Changing an antibody against an HTH cro/C1-type domain-containing protein

A phenylalanine near the N terminus of the target, an HTH cro/C1-type domain-containing protein, lay among all three heavy-chain loops of the starting antibody Fv. Every structure and outcome described here was computed, not measured, and real binding may differ.

Target sequence: MNMFNPPHPGEFIKEVFLEPYGISYRTVAAKLKVSPSTFQRLIKQQSNVTPEMALRLSKTLGRSPESWLIMQDNYNLWQAKQNLNIDEVEKLAIPV

Starting antibody: VH: QVQLQQSGPRLVRPSQTLSLTCAISGDSITNSSVAWSWIRQSPSRGLEWLGRTSYDGIWYNKYAVSVESRITVNPDTSRNQFTLQLNSVTPEDTALYYCAREEEGDYGGVHFDYWGQGTLVTVSS VL: QSALTQPASVSGSPGQSITISCTGTSSDVGSIGYVHWYQQHPDKAPKVLLYEDKNRPSGVSSRFSGSKSGNTASLTISGLQAEDQADYHCQSQGKSRRSVFGGGTKLTVL

Here is the predicted structure of the unmutated complex.
């Protein structure tokens, strides 16, 4: 499932789950069973969602583990599309 | 064919809330491939993107930093429309307001492919 | 201050080519990403002219072309015609995935 202009999962968590409800980083980190600094790095977009983190996020915040991983991959793809000079990349001609 | 039809008051007093509505035909507000935005235009600032709402099982809103403390964009799925609320307006909020659909191109470039007709809103006593 | 800088005005005679620039100037934008161009006639909503630097939507003349080098995108109009007299806006997305517009360029056909 492709989300429109996918955010980094950390930004999504902050803007969808934390800020609207006034929920602290410490509260969520405790539920995830990770250190506050580990969770803060994710929220600051300084780390990627790993499969283990995706499982923890799914249990704590909902959505499937796959949804969290796909969001991270789509964000990374969007970043690459903004920075890569795709015009220099060539098609491979396939003989017919 | 996608069409965006705007409505709402054209005069708002300072300190009040500016509210505008954009009705969508030819597409669904829950189309997860696009987003629904508000943009305004004034002589002093040109075109200024204000914010958007998008749907992916949950509504995700994003706002321009300049207005993020005062703005809300609300979807209404039953009427297939979305609204702009801008609180605590001043004369600096006088502008021509547009709603628009956002789409991604082939490489993720986000641009505005359909626009409403525009609503000139004046903030004055 | 817009995050993208455009000249305020450009002019040309019919048949000439003109170029409008769009340069990133905000740290939020960083290096300029894909740039989109809009044409706006008086009393009309903007209409997408080019997207993702150089792609023309169906119905847009091949006289309009786009390029980008470094932190500057360019819109070129060849074979200038009276109907090209309009405002032209560039747009991109910053690092925080917020859309930003240039200040706009008024094109006058002499």
């Amino acid at each position: 499932m492709n989300m429109f202009n996918p955010p980094h999962p950390g930004e999504f968590i902050k803007e969808v789950f934390l800020e609207p409800y006034g929920i602290s980083y410490r509260t969520v980190a405790a539920k995830l069973k990770v250190s506050p600094s580990t969770f803060q790095r994710l929220i600051k977009q300084q780390s990627n969602v790993t499969p283990e983190m995706a499982l923890r996020l799914s249990k704590t915040l909902g959505r499937s583990p796959e949804s969290w991983l796909i969001m991270q991959d789509n964000y990374n793809l969007w970043q690459a599309k903004q920075n890569l000079n795709i015009d220099e990349v060539e098609k491979l001609a396939i003989p017919v | 064919q996608v069409q965006l039809q705007q409505s709402g008051p054209r005069l708002v007093r300072p300190s009040q809330t500016l509210s505008l509505t954009c009705a969508i035909s030819g597409d669904s507000i829950t189309n997860s491939s696009v987003a629904w935005s508000w943009i305004r235009q004034s002589p002093s600032r040109g075109l200024e993107w204000l914010g958007r709402t998008s749907y992916d099982g949950i509504w995700y809103n994003k706002y321009a930093v300049s207005v993020e403390s005062r703005i809300t964009v609300n979807p209404d799925t039953s009427r297939n429309q979305f609204t702009l609320q801008l609180n605590s307006v001043t004369p600096e909020d006088t502008a021509l307001y547009y709603c628009a659909r956002e789409e991604e191109g082939d490489y993720g470039g986000v641009h505005f492919d359909y626009w409403g007709q525009g609503t000139l809103v004046t903030v004055s006593s | 201050q817009s995050a993208l800088t455009q000249p305020a005005s450009v002019s040309g005679s019919p048949g000439q080519s003109i170029t409008i620039s769009c340069t990133g100037t905000s740290s939020d934008v960083g290096s300029i990403g894909y740039v989109h161009w809009y044409q706006q006639h008086p009393d009309k909503a903007p209409k997408v002219l080019l997207y993702e630097d150089k792609n023309r939507p169906s119905g847009v003349s091949s006289r309009f072309s786009g390029s980008k080098s470094g932190n500057t995108a360019s819109l070129t109009i060849s074979g200038l015609q009276a109907e090209d007299q309009a405002d032209y806006h560039c747009q991109s997305q910053g690092k925080s995935r917020r859309s930003v517009f240039g200040g706009g360029t008024k094109l006058t056909v002499l």

Antibody residues carry the prefix H: for the heavy chain or L: for the light chain, and target residues have none. Numbering is sequential along each chain. Each design was made from the running best, initially the starting antibody, and compared with it.

The first design was H:A35Y + L:Y34F. H:A35 in CDR-H1 had rested against F4, while L:Y34 in CDR-L1 had grazed K81 and Q82. According to the model, the pair likely weakened binding greatly. No reliable pose emerged, though a tyrosine may have crowded F4.

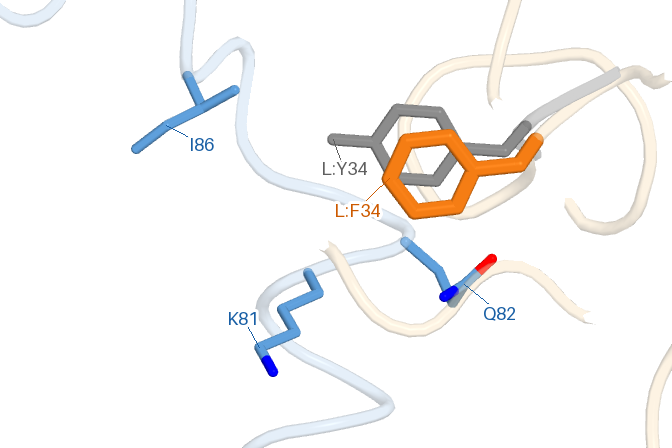
L:Y34F overlaid on the starting pose, with the old side chain gray, the new one orange, and target K81, Q82 and I86 blue. The close-ups each come from a single predicted structure, whose polar contacts are dashed; the text goes by what most predictions agree on, which may be fewer bonds.

H:A35G + L:S96N removed the methyl group beside F4 and changed a CDR-L3 serine that had brushed E11. This was predicted to make the antibody bind far worse. Without a dependable structure, neither change could be singled out.

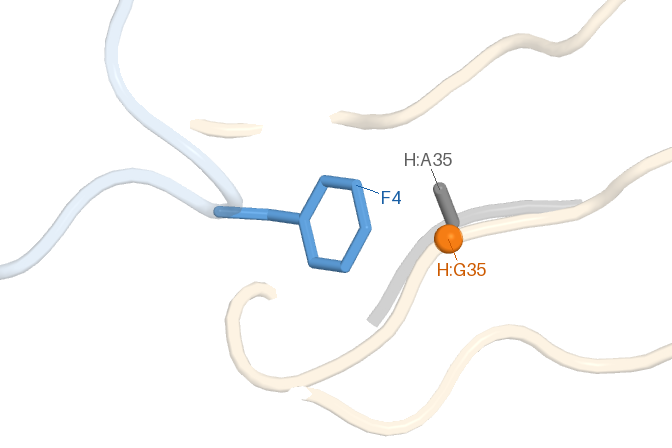
H:A35G overlaid on the starting pose beside target F4.

H:S32T + L:G94D altered a CDR-H1 serine whose backbone hydrogen-bonded to that of F4, and a CDR-L3 glycine at the edge of W78. The computed result was a step back from the running best. The pose was uncertain, leaving the cause open.

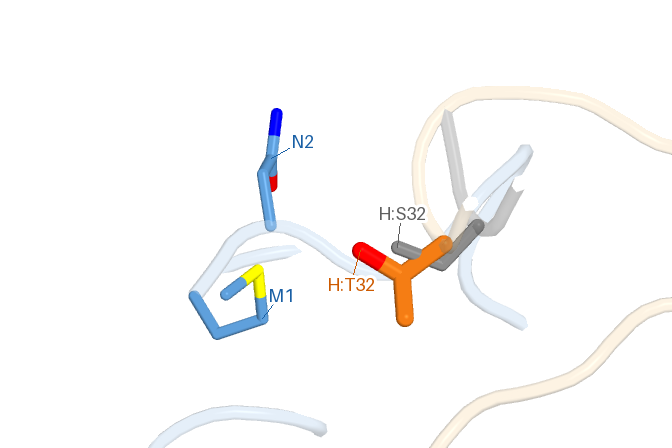
H:S32T with target M1 and N2.

H:I58V + H:Y60E changed CDR-H2, where H:I58 had covered F12 and V16, and H:Y60 had lain against P7, E15 and V16, hydrogen-bonding to E15. The model indicated much weaker binding and offered no trustworthy pose. Plausibly, both changes removed hydrophobic surface and the new glutamate repelled E15.

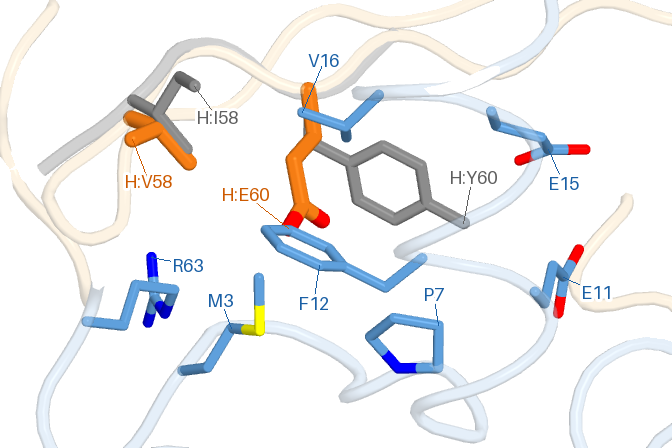
H:I58V + H:Y60E overlaid on the starting pose near target P7, F12, E15 and V16.

H:R52N + H:E103V + L:K54H replaced a CDR-H2 arginine that pressed on F4 and hydrogen-bonded to N5, plus residues lightly touching F4 and D87, respectively. The antibody was expected to bind far worse. Its placement was unresolved, but shortening H:R52 may have left F4 less enclosed.

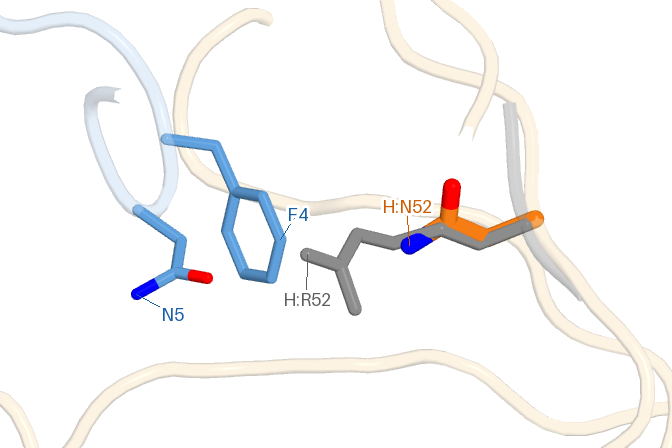
H:R52N overlaid on the starting pose near target F4 and N5.

H:V34F + L:K95Y put aromatic rings in CDR-H1 and CDR-L3, where the old residues had skimmed F4 and W78, respectively. Predicted binding fell below the running best. No firm pose showed why.

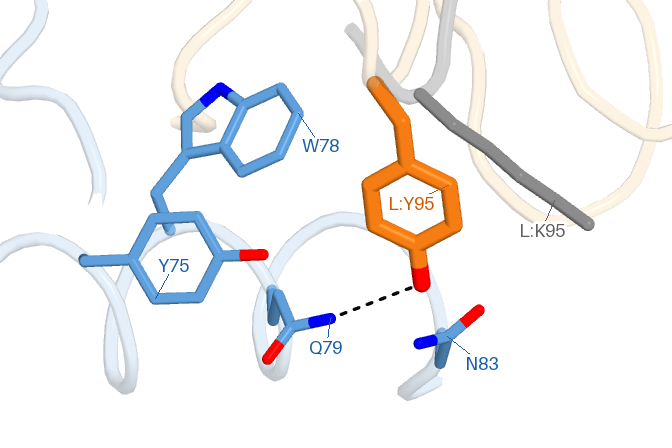
L:K95Y with target Y75, W78, Q79 and N83.

H:N61Q + H:E103A lengthened a CDR-H2 residue just reaching E15 and trimmed a CDR-H3 residue just reaching F4. By the model's account, binding likely diminished. Again there were no dependable contacts to interpret.

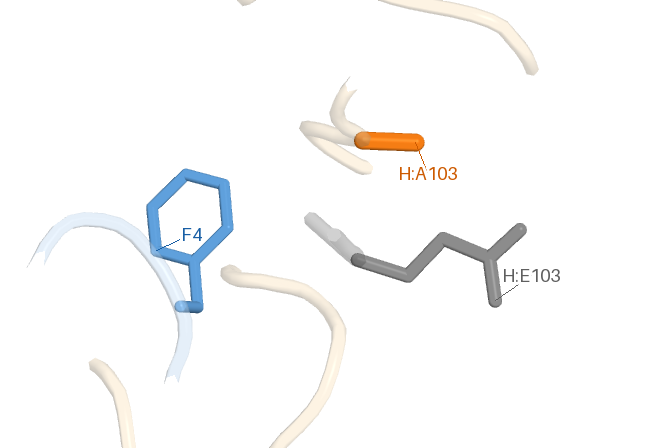
H:E103A beside target F4.

H:Y107F + H:G108D changed CDR-H3, where the tyrosine had leaned on I86 and the glycine had grazed W78. The pair made predicted binding far worse. The pose was unsettled, though replacing glycine may have restricted the loop's shape.

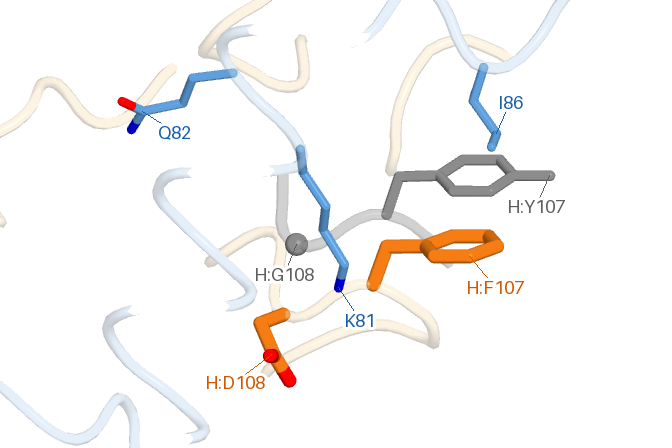
H:Y107F + H:G108D with target K81, Q82 and I86.

H:E104N + H:Y107R replaced the same tyrosine and a CDR-H3 glutamate that had contacted F4 and N5, hydrogen-bonding to the N5 backbone. The result was a predicted improvement and became the running best. H:N104 hydrogen-bonded to the backbones of both M3 and N5 and still met F4, while H:R107 only skirted K81, Q82, I86 and D87. An amide both donates and accepts hydrogen bonds, which probably suited this exposed backbone, although the changes were not tested apart.

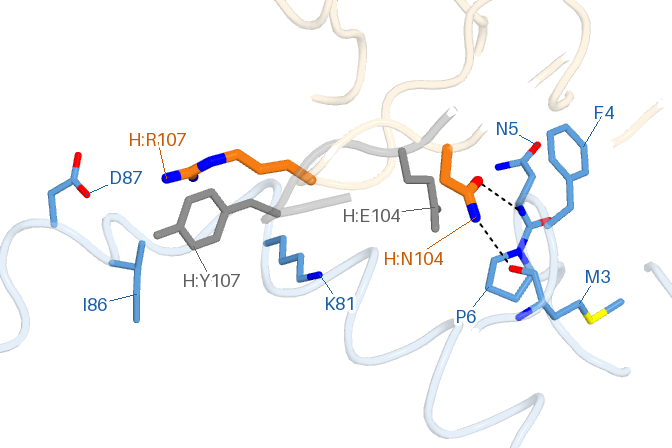
H:E104N + H:Y107R with target M3, F4, N5, I86 and D87.

Next came H:D56M + L:S99E. H:D56 in CDR-H2 had touched M3 and held R63 through a salt bridge and a backbone hydrogen bond, while L:S99 had no consistent partner. The model suggested stronger binding, and both changes were carried forward. H:M56 gave up the salt bridge, kept the other contacts and reached P7 and F12, whereas L:E99 still lacked a partner. Covering that hydrophobic patch may have been worth more than the charge pair.

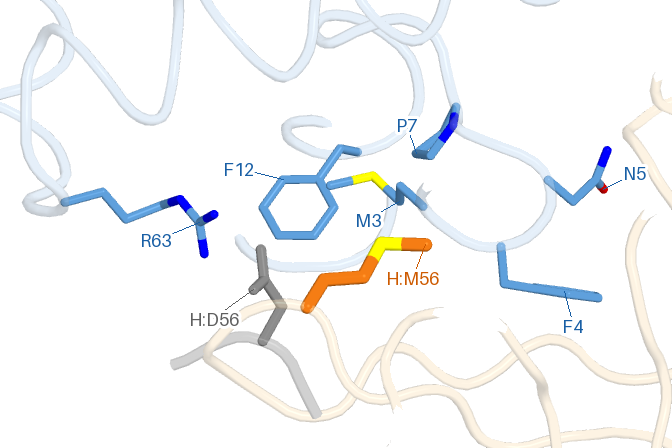
H:D56M with target M3, P7, F12 and R63.

H:R52Y + H:Y60F + H:R107L followed. In the running best, H:R52 lay against F4, H:Y60 covered P7, F12 and V16 and bonded to E15, and H:R107 now formed a salt bridge with D87. The antibody was predicted to bind about as well as before, so the changes were not kept. H:Y52 met F4 and hydrogen-bonded to N5, H:F60 kept much of its packing without the E15 bond, and H:L107 made a backbone hydrogen bond to Q82. Salt bridges to D87, from H:K62 to E15 and from L:R97 to E11 disappeared, perhaps offsetting new contacts elsewhere with V16, Y75 and K81.

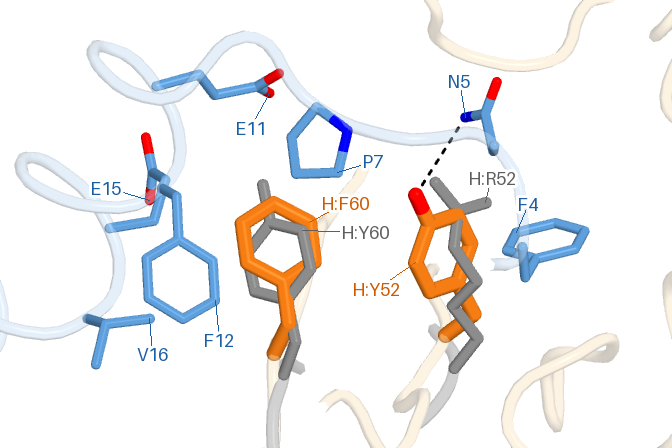
H:R52Y + H:Y60F with target F4, N5, P7, F12 and E15.

H:Y60H + L:Y34Q exchanged the tyrosine bonded to E15 and another that now rested on Q82. Computed binding slipped behind the running best. H:H60 retained the E15 bond and most of the packing, and L:Q34 hydrogen-bonded to Q82, so the contacts did not readily explain the loss. Histidine may have covered the hydrophobic patch less well.

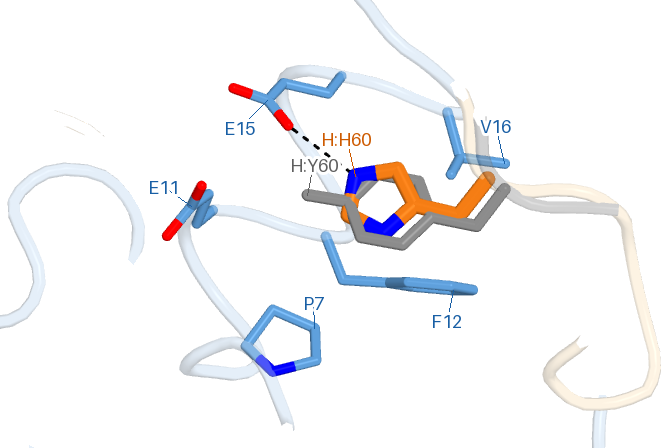
H:Y60H with target P7, F12, E15 and V16.

H:S33Y + H:R52S replaced a CDR-H1 serine hydrogen-bonded to the N2 backbone, and the arginine against F4. According to the model, binding likely dropped sharply. H:Y33 lay against N2 without that bond, and H:S52 had no lasting contact. Together with the asparagine and tyrosine variants, this suggested that F4 needed a large neighbour at H:52, though no design isolated that position.

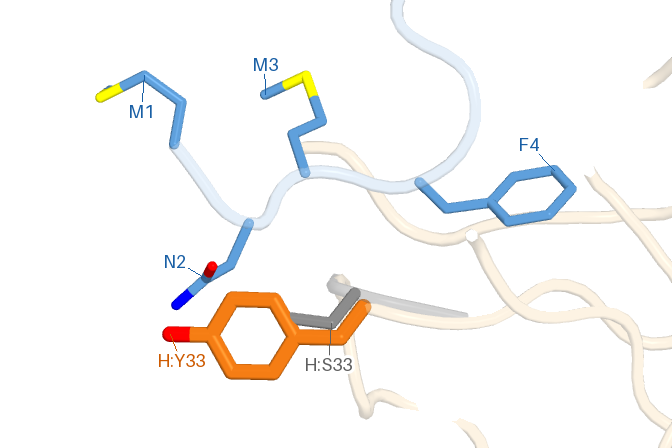
H:S33Y with target M1, N2, M3 and F4.

H:S33D + H:N104P + H:G108N changed residues that had hydrogen-bonded to the N2 backbone, the M3 and N5 backbones, and W78, respectively. The antibody was expected to bind worse. H:D33 bonded to N2, H:P104 touched F4 and W78, and H:N108 engaged W78, K81 and Q82. These contacts perhaps failed to repay the lost amide bonds at H:104, which proline cannot supply, and the lost bond from H:M56 to R63.

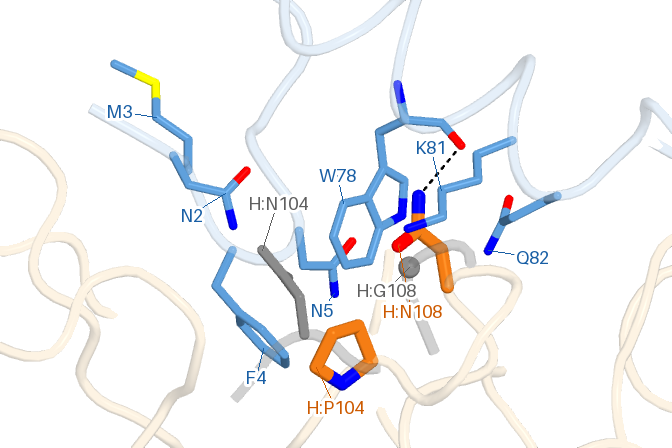
H:N104P + H:G108N with target F4, N5, W78, K81 and Q82.

H:A35G + L:S31L + L:Y34N revisited the alanine against F4, along with a CDR-L1 serine lacking steady contact and the tyrosine on Q82. This was a predicted advance and became the running best. L:L31 settled against Q82 and L:N34 hydrogen-bonded to it. H:G35 scarcely reached F4, but H:S54 now met that ring. The fuller grip on Q82 may have helped. H:A35G had earlier appeared in a much poorer design, so its effect either depended on context or was masked by accompanying changes.

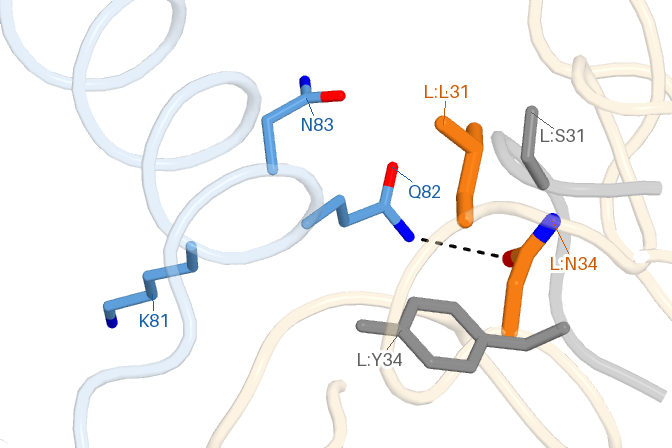
L:S31L + L:Y34N with target K81, Q82 and N83.

H:R107Q + L:S96Y replaced the arginine paired with D87 and the serine bordering E11. The model pointed to weaker binding. H:Q107 merely brushed K81 and Q82, as L:Y96 did E11 and Q45. Losing the salt bridge probably mattered here because, unlike in the leucine design, little was gained in return.

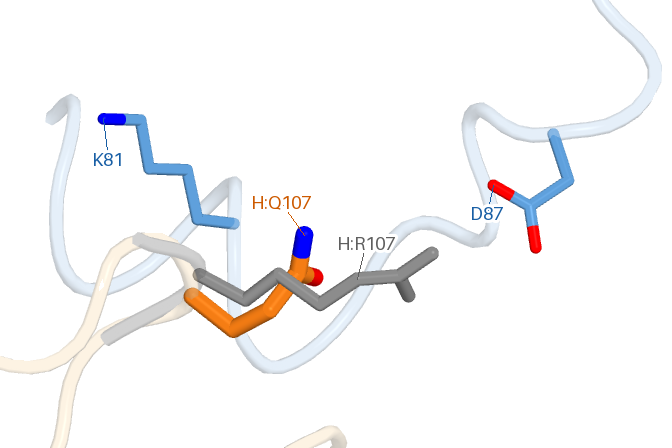
H:R107Q with target K81 and D87.

H:S32G + H:S33V changed the serines bonded to the backbones of F4 and N2. The antibody was predicted to bind much the same, and the running best stood. H:G32 kept the bond to F4, which required no side chain, while the packing of H:V33 against N2 may have made up for its lost hydrogen bond.

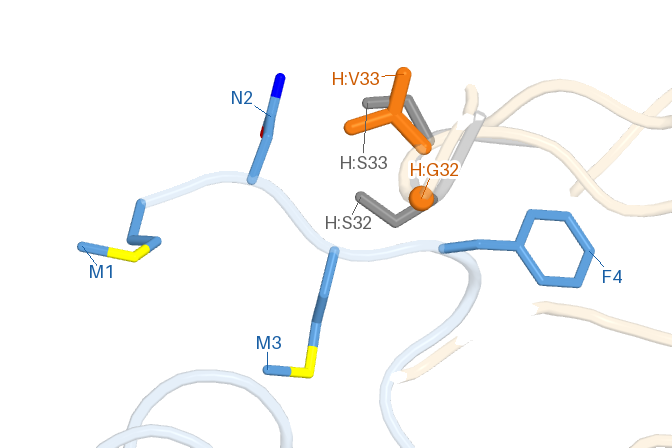
H:S32G + H:S33V with target M1, N2, M3 and F4.

The best design overall carried H:A35G + H:D56M + H:E104N + H:Y107R + L:S31L + L:Y34N + L:S99E and was predicted to bind far better than the start.

Final antibody: VH: QVQLQQSGPRLVRPSQTLSLTCAISGDSITNSSVGWSWIRQSPSRGLEWLGRTSYMGIWYNKYAVSVESRITVNPDTSRNQFTLQLNSVTPEDTALYYCAREENGDRGGVHFDYWGQGTLVTVSS VL: QSALTQPASVSGSPGQSITISCTGTSSDVGLIGNVHWYQQHPDKAPKVLLYEDKNRPSGVSSRFSGSKSGNTASLTISGLQAEDQADYHCQSQGKSRREVFGGGTKLTVL

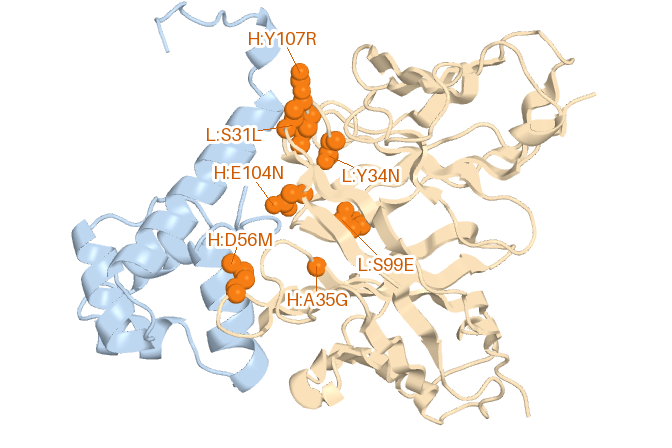
The final complex, with the target pale blue, the antibody pale orange and side chains that differ from the start as orange spheres.

The predictions favored a binder that surrounded F4 and satisfied the nearby backbone, with a large residue at H:52, an amide at H:104 and a backbone bond from H:32. They favored hydrophobic cover over M3, P7, F12 and V16, supplied by methionine at H:56, isoleucine at H:58 and tyrosine or perhaps phenylalanine at H:60. Around Q82, the preferred design offered leucine at L:31 and asparagine at L:34, while the positive charges of H:K62, L:R97, H:R107 and L:K54 met the acidic E11, E15 and D87.

Because changes always came in groups, each preference remained an inference. Within that limit, the predictions argued against short side chains at H:52, glutamate or histidine at H:60, bulk at H:35, proline at H:104, replacing glycine at H:108, and surrendering a salt bridge without gaining contacts in exchange.